# Building a Nanobody Interface on a GNAT Acetyltransferase

The target is a GNAT family acetyltransferase from Gammaproteobacteria, and the binder is a nanobody.

Target sequence: MNISITSATLNDVIAITALTHELGYAANETKTQEWLTYILNSATHAVLIAVSGEALCGWIVVEKRISLEAGFKAEITGLVVSTQHRRAGVGNKLVQAAQVWATDLGLTRLAVHSNTTRDASHSFYQSLGFALKKTSHNYEKTI

Starting binder sequence: EVQLVESGGGVVQPGGSLRLSCVASRITISSSAMAWYRQTPGNQRDWLATIYTGGDTSYADSVKGRFTVSRDNAKNTVYLQMNSLRPEDTALYYCRDVFRRYWGQGTLVTVSS

Predicted complex (target, then binder):
């Protein structure tokens, strides 16, 4: 059983939306198309999908980030894996592909923020060699 | 082999209603999001509606309020109830298993006076 990783296209909008909705996010096909179009035209982002045969099994978004105090890094901003393929290594292959993308851009760090309430996500990233660096609060203000 | 078979298409007057069915074989649709699309000659397939595994639905603006997608998992079937039909709804209608990315063969709907 082979899982292949490719770049997403606009033909994947409905499937990406459905996977995102399955994981409990407020997904919307119109907004997903808008956001995917932006990301696909960005030199600092990649959206990759995992496919097994014809089935879409997951997606990942990775971004080149810059901070004044720490420089460049790649950051995974989203990772969704179908519950039906959870134990088939889909997440591992998606993260590995994101790492290749980051390395091809000359980046040496790959980061992710994981929700503290998702214990399985913590174990997953640690099994892939991520080290816990810090725990932080996320503050938001409507403007 | 996996098959999605649409039915219920036909000719109807403007303002009329049709109910389309999509029966799946060799797969169980309860584990997938299912969607309806339509296609006119020379154009891409347009997304119309999705029904998610949990039962929530989403619609394209062009059909909101007129079309309703539903499913009967026991019959392995997805439905599209189409009300207040217009001539511009004339198209070949397809269902799709969204996660498995299978298409049906299509059923023709013609709305004409």
């Amino acid at each position: 059983m082979n899982i292949s990783i490719t770049s997403a296209t606009l033909n994947d909008v409905i499937a990406i939306t459905a996977l995102t909705h399955e994981l409990g996010y407020a997904a919307n096909e119109t907004k997903t198309q808008e956001w995917l179009t932006y990301i696909l035209n960005s030199a600092t982002h990649a959206v990759l999908i995992a496919v097994s045969g014809e089935a879409l099994c997951g997606w990942i978004v990775v971004e080149k980030r810059i901070s004044l105090e720490a420089g460049f890094k790649a950051e995974i901003t989203g990772l969704v894996v179908s519950t039906q393929h959870r134990r088939a290594g889909v997440g591992n292959k998606l993260v590995q592909a994101a790492q290749v993308w980051a390395t091809d851009l000359g980046l040496t760090r790959l980061a992710v923020h994981s929700n503290t309430t998702r214990d399985a996500s913590h174990s997953f990233y640690q099994s892939l060699g991520f080290a816990l660096k810090k725990t932080s609060h996320n503050y938001e203000k409507t403007i | 082999e996996v098959q999605l078979v649409e039915s219920g298409g036909g000719v109807v007057q403007p303002g009329g209603s049709l109910r389309l069915s999509c029966v799946a074989s060799r797969i169980t649709i309860s584990s997938s999001a299912m969607a309806w699309y339509r296609q006119t000659p020379g154009n891409q397939r347009d997304w119309l509606a999705t029904i998610y595994t949990g039962g929530d639905t989403s619609y394209a603006d062009s059909v909101k309020g007129r079309f309703t997608v539903s499913r009967d998992n026991a019959k392995n079937t997805v439905y599209l109830q189409m009300n207040s039909l217009r001539p511009e709804d004339t198209a070949l209608y397809y269902c799709r298993d969204v996660f498995r990315r299978y298409w049906g063969q299509g059923t023709l709907v013609t709305v004409s006076s």

Structures and effects alike were computed, the effects from interface scores, and none were measured by experiment.

## CDR2 and CDR3 against the target's helices

The first variant carried two edits, Y52E in CDR2 and F99E in CDR3 (binder residues are counted straight along the chain, not by an antibody scheme). It came out far behind the starting design in the prediction, so the starting design stayed the working design. Y52 had rested on the target's A18 and H21 and hydrogen-bonded to its E29. F99 had lain against A18, L19 and E22, while its backbone paired with that of L56. Neither glutamate could be placed reliably in the model. A likely reason for the loss is that both edits put negative charge where aromatic rings had been, close to the target's own glutamates, but the pair cannot be separated.

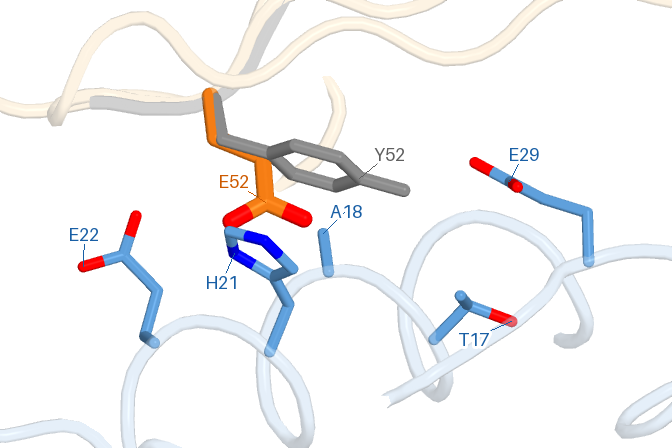
Close-up of Y52E laid onto the earlier design's pose, with the old side chain gray, the new one orange and target residues T17, A18, H21, E22 and E29 blue. In every panel, a dashed line is a polar contact in that particular model; the text follows the consensus of the predictions, so the two can differ.

The next variant combined A33V in CDR1 with R100N in CDR3. It was superior by the score, a plain gain, and became the working design. A33 had made only slight contact with the target's A18, whereas V33 lay against both A18 and E22. At position 100, arginine and asparagine alike only grazed the target's E54 and A55. Elsewhere, V98 in CDR3 lost its packing against A15. The larger nonpolar side chain at 33 probably helped by covering more of the helix, though the variant does not show how much each edit contributed.

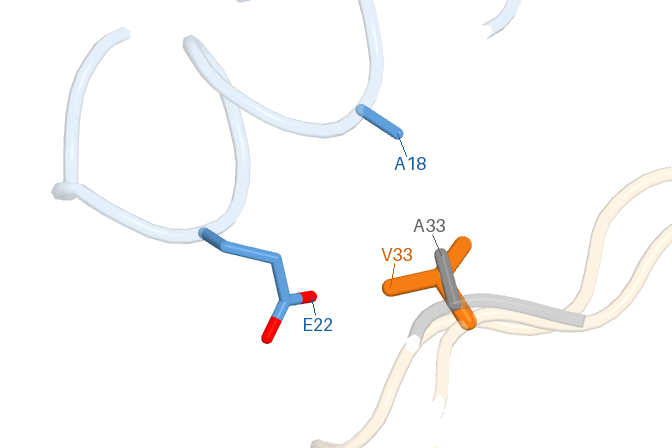
Close-up of A33V beside target residues A18 and E22.

## Across the CDR2 surface

T50H, a single edit in CDR2, was predicted to be strongly deleterious, and the working design was kept. T50 had made light contact with the target's I14 and E29. The histidine had no dependable placement, so its contacts cannot be compared. One possibility is that the bulkier ring did not fit where a small threonine had sat.

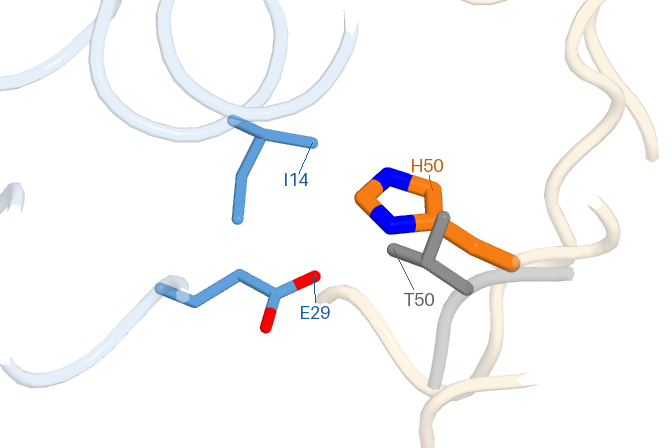
Close-up of T50H beside target residues I14 and E29.

Y52H was then tried together with R101K in CDR3. The pair was expected to reduce affinity, by a plain margin, and was not carried forward. H52 still lay against the target's A18 and H21, but it hydrogen-bonded to H21 instead of E29. At 101, the arginine's backbone pairing with E54 gave way to packing of the lysine against that same residue. Losing the bond to E29 may have hurt, but the two edits came together and neither can be blamed alone.

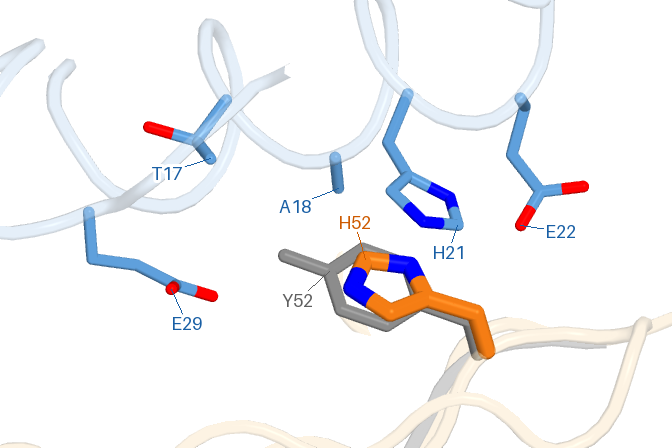
Close-up of Y52H with target residues T17, A18, H21, E22 and E29.

Y52N changed the same CDR2 position on its own. It was inferior by the score, and by a wide margin, leaving the working design as it was. The tyrosine's contacts were again the packing on the target's A18 and H21 and the hydrogen bond to E29. No reliable position emerged for the asparagine. It is polar but much smaller and has no ring, so it probably could not replace the tyrosine's packing.

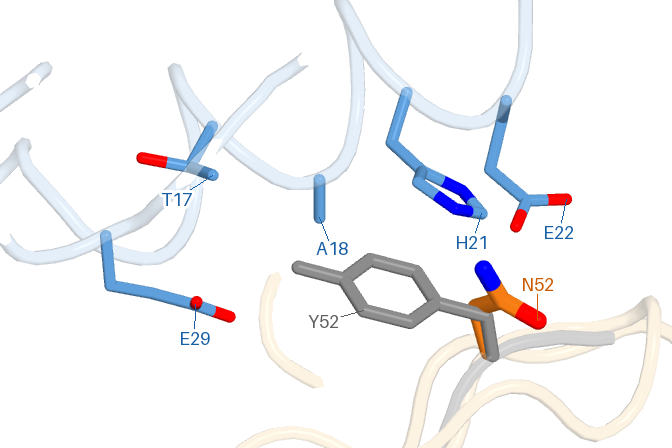
Close-up of Y52N laid onto the earlier design's pose, with target residues T17, A18, H21, E22 and E29.

Y52F made a narrower change, removing only the tyrosine's hydroxyl group. It was expected to hurt, and badly, so Y52 remained. The phenylalanine kept the packing against the target's A18 and H21, and what disappeared was the hydrogen bond to E29. Since the ring and its packing were retained, this variant suggests that the hydroxyl matters in its own right: an aromatic surface alone does not appear to be enough here.

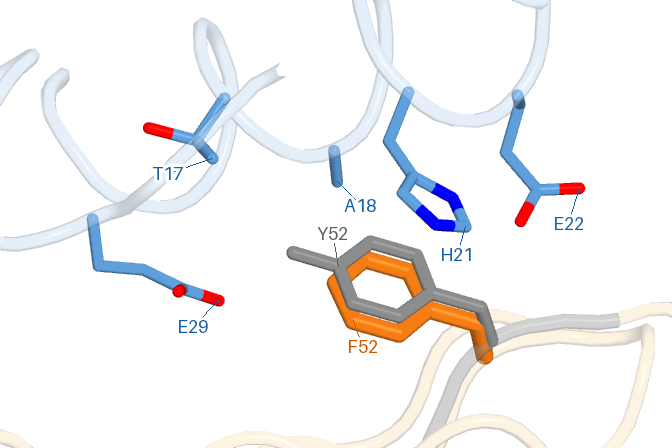
Close-up of Y52F with target residues T17, A18, H21, E22 and E29.

T50L returned to the neighboring CDR2 position. It fell far behind in the prediction, and threonine was retained. The leucine made the same light contacts with the target's I14 and E29 as the threonine had, and Y102 in CDR3 even gained packing against E54. The listed contacts therefore do not explain the result. Leucine is larger than threonine and lacks its hydroxyl, and either difference might matter.

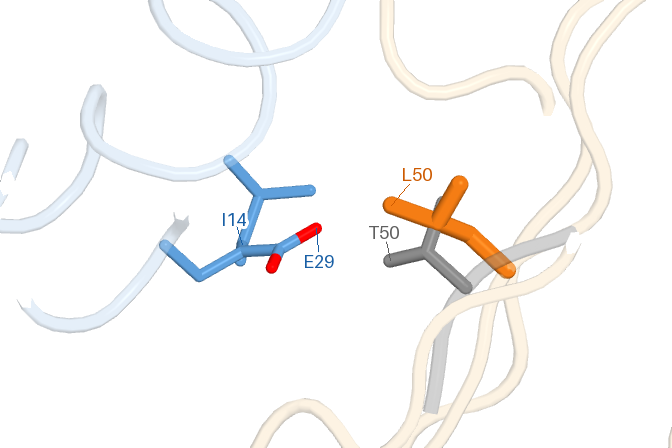
Close-up of T50L beside target residues I14 and E29.

## CDR1 and the edge of CDR2

V33Y enlarged the CDR1 side chain that the working design had gained. It was predicted to be highly deleterious, and V33 stayed in place. The valine had lain against the target's A18 and E22; the tyrosine met A18 and H21 instead. Around it, Y52 lost its packing on A18, and T53 in CDR2 lost both a hydrogen bond to E22 and its packing there. The likeliest reading is that the bulky ring made its new contact at its neighbors' expense.

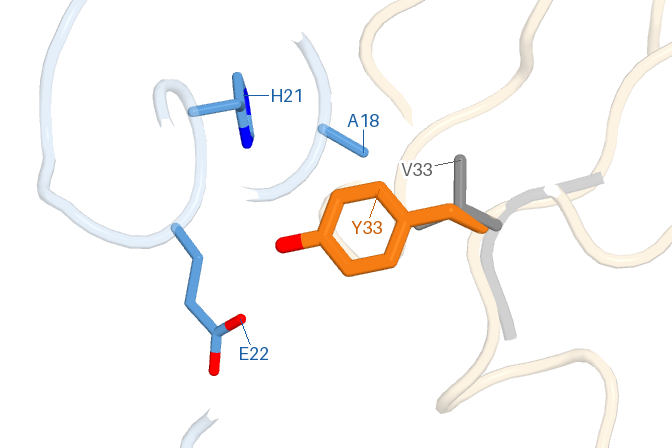
Close-up of V33Y with target residues A18, H21 and E22.

S58K altered the far end of CDR2. It was expected to reduce affinity, a plain loss, and the serine was kept. S58 had hydrogen-bonded to the target's E29. The lysine side chain lay against E29 but gave its hydrogen bond to the backbone of A27, and V33 lost its packing on A18. Placing a positive charge near a glutamate looks sensible on paper, yet here it seems not to have made up for the contacts that were lost.

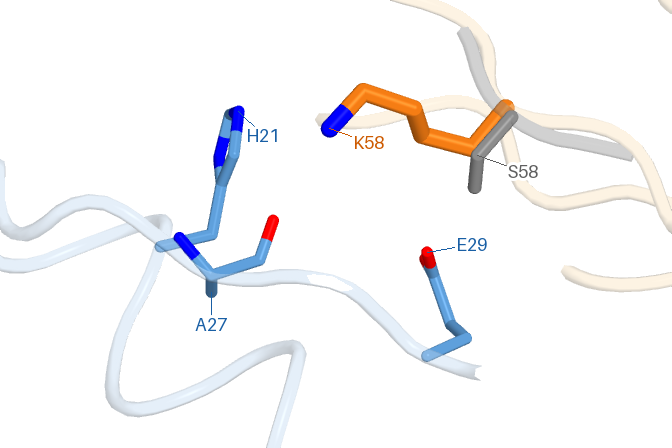
Close-up of S58K with target residues H21, A27 and E29.

## CDR3 position 99

F99L replaced an aromatic CDR3 side chain with a smaller, branched one. It was expected to enhance affinity, again by a plain margin, and it became the working design. F99 had packed against the target's A18 and L19. L99 kept both and added A15, while the backbone pairing with L56 was unchanged. V98 also recovered packing against A15. The compact nonpolar side chain probably suits this alanine- and leucine-lined patch better than the flat ring did.

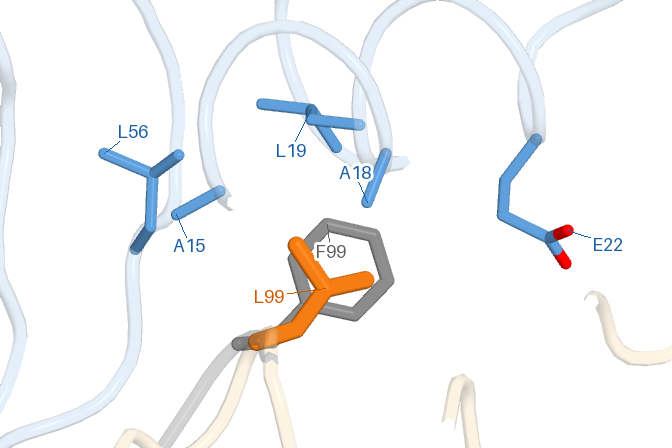
Close-up of F99L with target residues A15, A18, L19, E22 and L56.

The following variant joined L99M to D56N in CDR2. It was inferior by the score, though not drastically, and was set aside. M99 packed against the target's A15, L19 and L56 but gave up A18; its backbone pairing with L56 survived. D56 had hydrogen-bonded to H21 and rested on it, whereas N56 held no lasting contact. T50 gained packing on I14, and R96 gained a hydrogen bond to the backbone of N11. Against that, V33 and Y52 lost packing on E22, and T53 lost its backbone hydrogen bond to E22. The loss of D56's hold on H21 may have contributed, but the edits cannot be told apart.

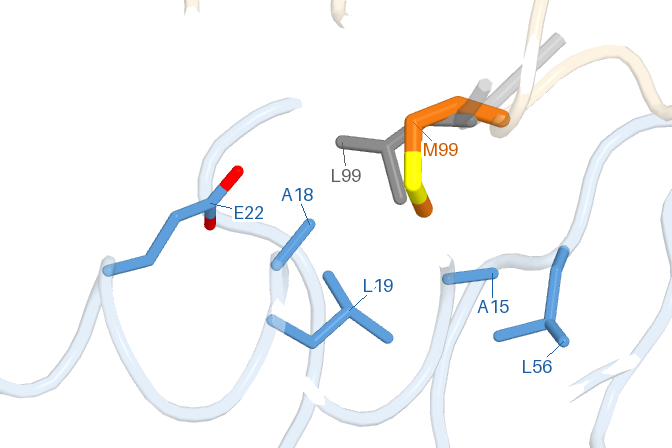
Close-up of L99M with target residues A15, A18, L19, E22 and L56.

## Position 52 and its CDR1 and CDR3 neighbors

Y52R placed a long, positively charged side chain at the CDR2 tyrosine's position. It came out far behind in the prediction, and Y52 was retained. In the working design the tyrosine packed against the target's A18, H21 and E22 and hydrogen-bonded to E29. The arginine formed a salt bridge with E29 but packed only on H21. V33 lost its packing on E22, and T53 lost both its packing and its backbone hydrogen bond there. It seems that attraction between opposite charges did not compensate for the lost packing.

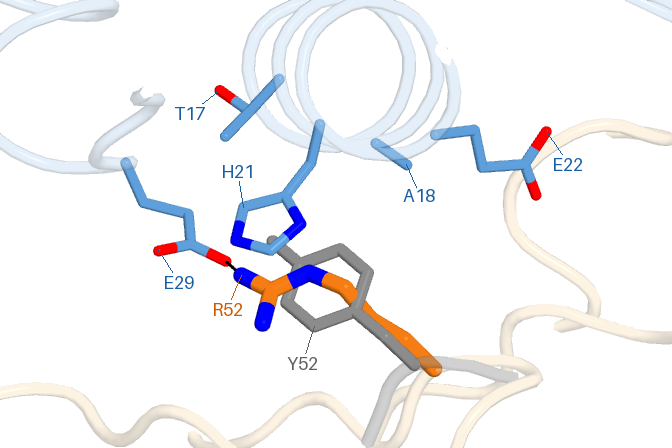
Close-up of Y52R with target residues T17, A18, H21, E22 and E29.

Y52G was paired with R101K. Together they were predicted to be severely deleterious, so neither was adopted. R101 had formed a salt bridge with the target's D12 and lain against E54. Neither new residue was placed with any certainty. Glycine has no side chain with which to replace the tyrosine's packing or hydrogen bond, which may account for much of the loss. Lysine keeps the positive charge, but its own effect is not isolated.

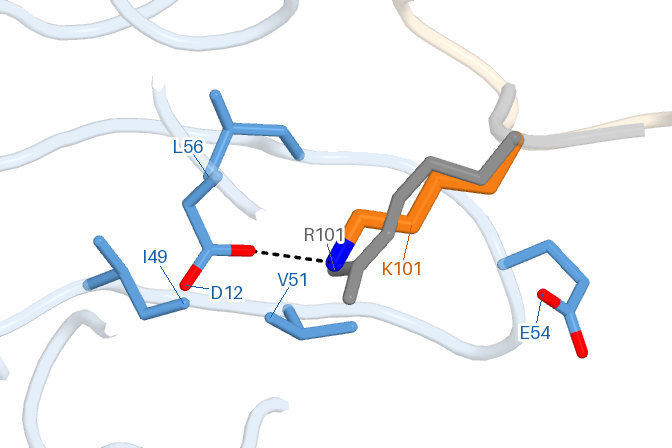
Close-up of R101K with target residues D12, I49, V51, E54 and L56.

V33R put a positive charge in CDR1, facing the target's E22. It was expected to hurt considerably, and valine stayed. The arginine kept contact with A18 and formed a salt bridge with E22, and R101 gained backbone pairing with E54. However, Y52 lost its packing on E22, and T53 lost both of its hydrogen bonds to that residue. The new salt bridge probably competed with contacts that E22 was already making.

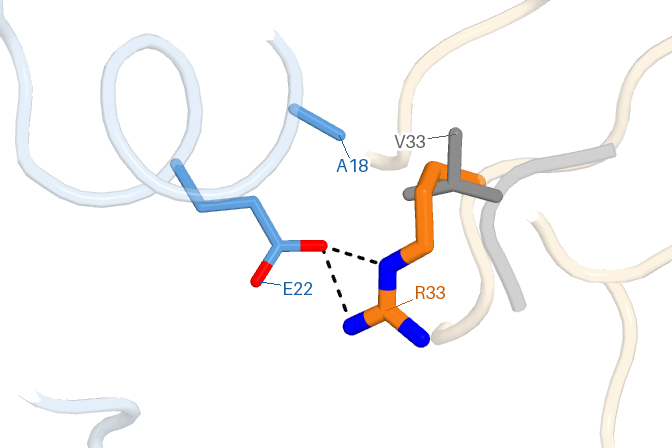
Close-up of V33R beside target residues A18 and E22.

Y52N was also tried with N100V in CDR3. The pair was inferior by the score, by a large margin, and the working design stood. Neither side chain had a dependable placement. N100 had only grazed the target's E54 and A55, while Y52 had been making its full set of contacts. The loss agrees with that of Y52N alone, but what N100V contributed remains unknown.

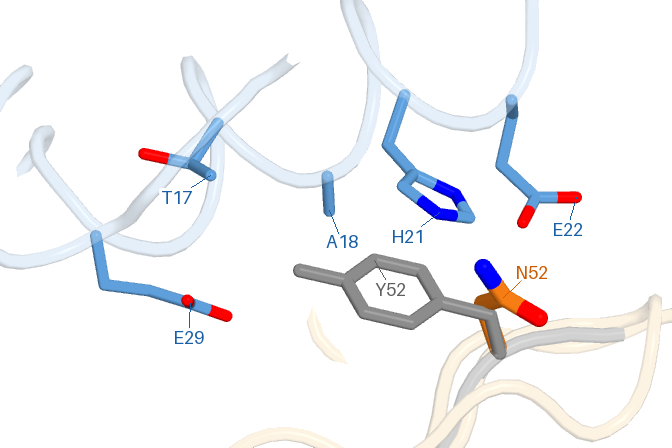
Close-up of Y52N laid onto the earlier design's pose, with target residues T17, A18, H21, E22 and E29.

## The final design

The best design overall was the one carrying A33V, R100N and F99L. It was predicted to be far superior to the starting design, with moderate confidence in its modelled interface.

Final binder sequence: EVQLVESGGGVVQPGGSLRLSCVASRITISSSVMAWYRQTPGNQRDWLATIYTGGDTSYADSVKGRFTVSRDNAKNTVYLQMNSLRPEDTALYYCRDVLNRYWGQGTLVTVSS

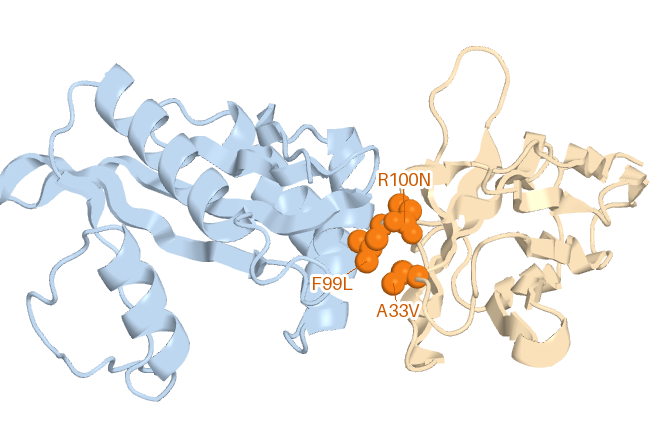
The whole final complex, with the target pale blue, the binder pale orange and the side chains that differ from the start shown as orange spheres.

## What this target wants from a binder

The predictions favor a tyrosine at position 52, where it combines packing on the target's A18, H21 and E22 with a hydrogen bond to E29. All six replacements tried there lost, three of them only in combination with other edits. Phenylalanine gives the clearest evidence for the hydroxyl, and arginine shows that a salt bridge to E29 is not a substitute.

Around it, the predictions favor side chains that fit without disturbing their neighbors. Position 33 appears to want a modest nonpolar residue such as valine, since tyrosine and arginine both cost contacts nearby. Threonine is preferred at 50 over histidine or leucine, for reasons the contacts leave open, and serine at 58 over lysine.

In CDR3, leucine at 99 suits the nonpolar patch formed by the target's A15, A18 and L19. It outscored phenylalanine directly, while the cases against glutamate and methionine rest on paired edits. Keeping D56 for H21 and R101 for D12 and E54 is reasonable but less certain, because neither was edited alone. The value of asparagine at 100 is likewise unresolved. W47, T53 and V98 also contribute modelled contacts, though none was varied.

What to avoid, on these predictions, is bulk at 33 or 50, and new charge at 33, 52 or 58 introduced merely to meet a nearby glutamate.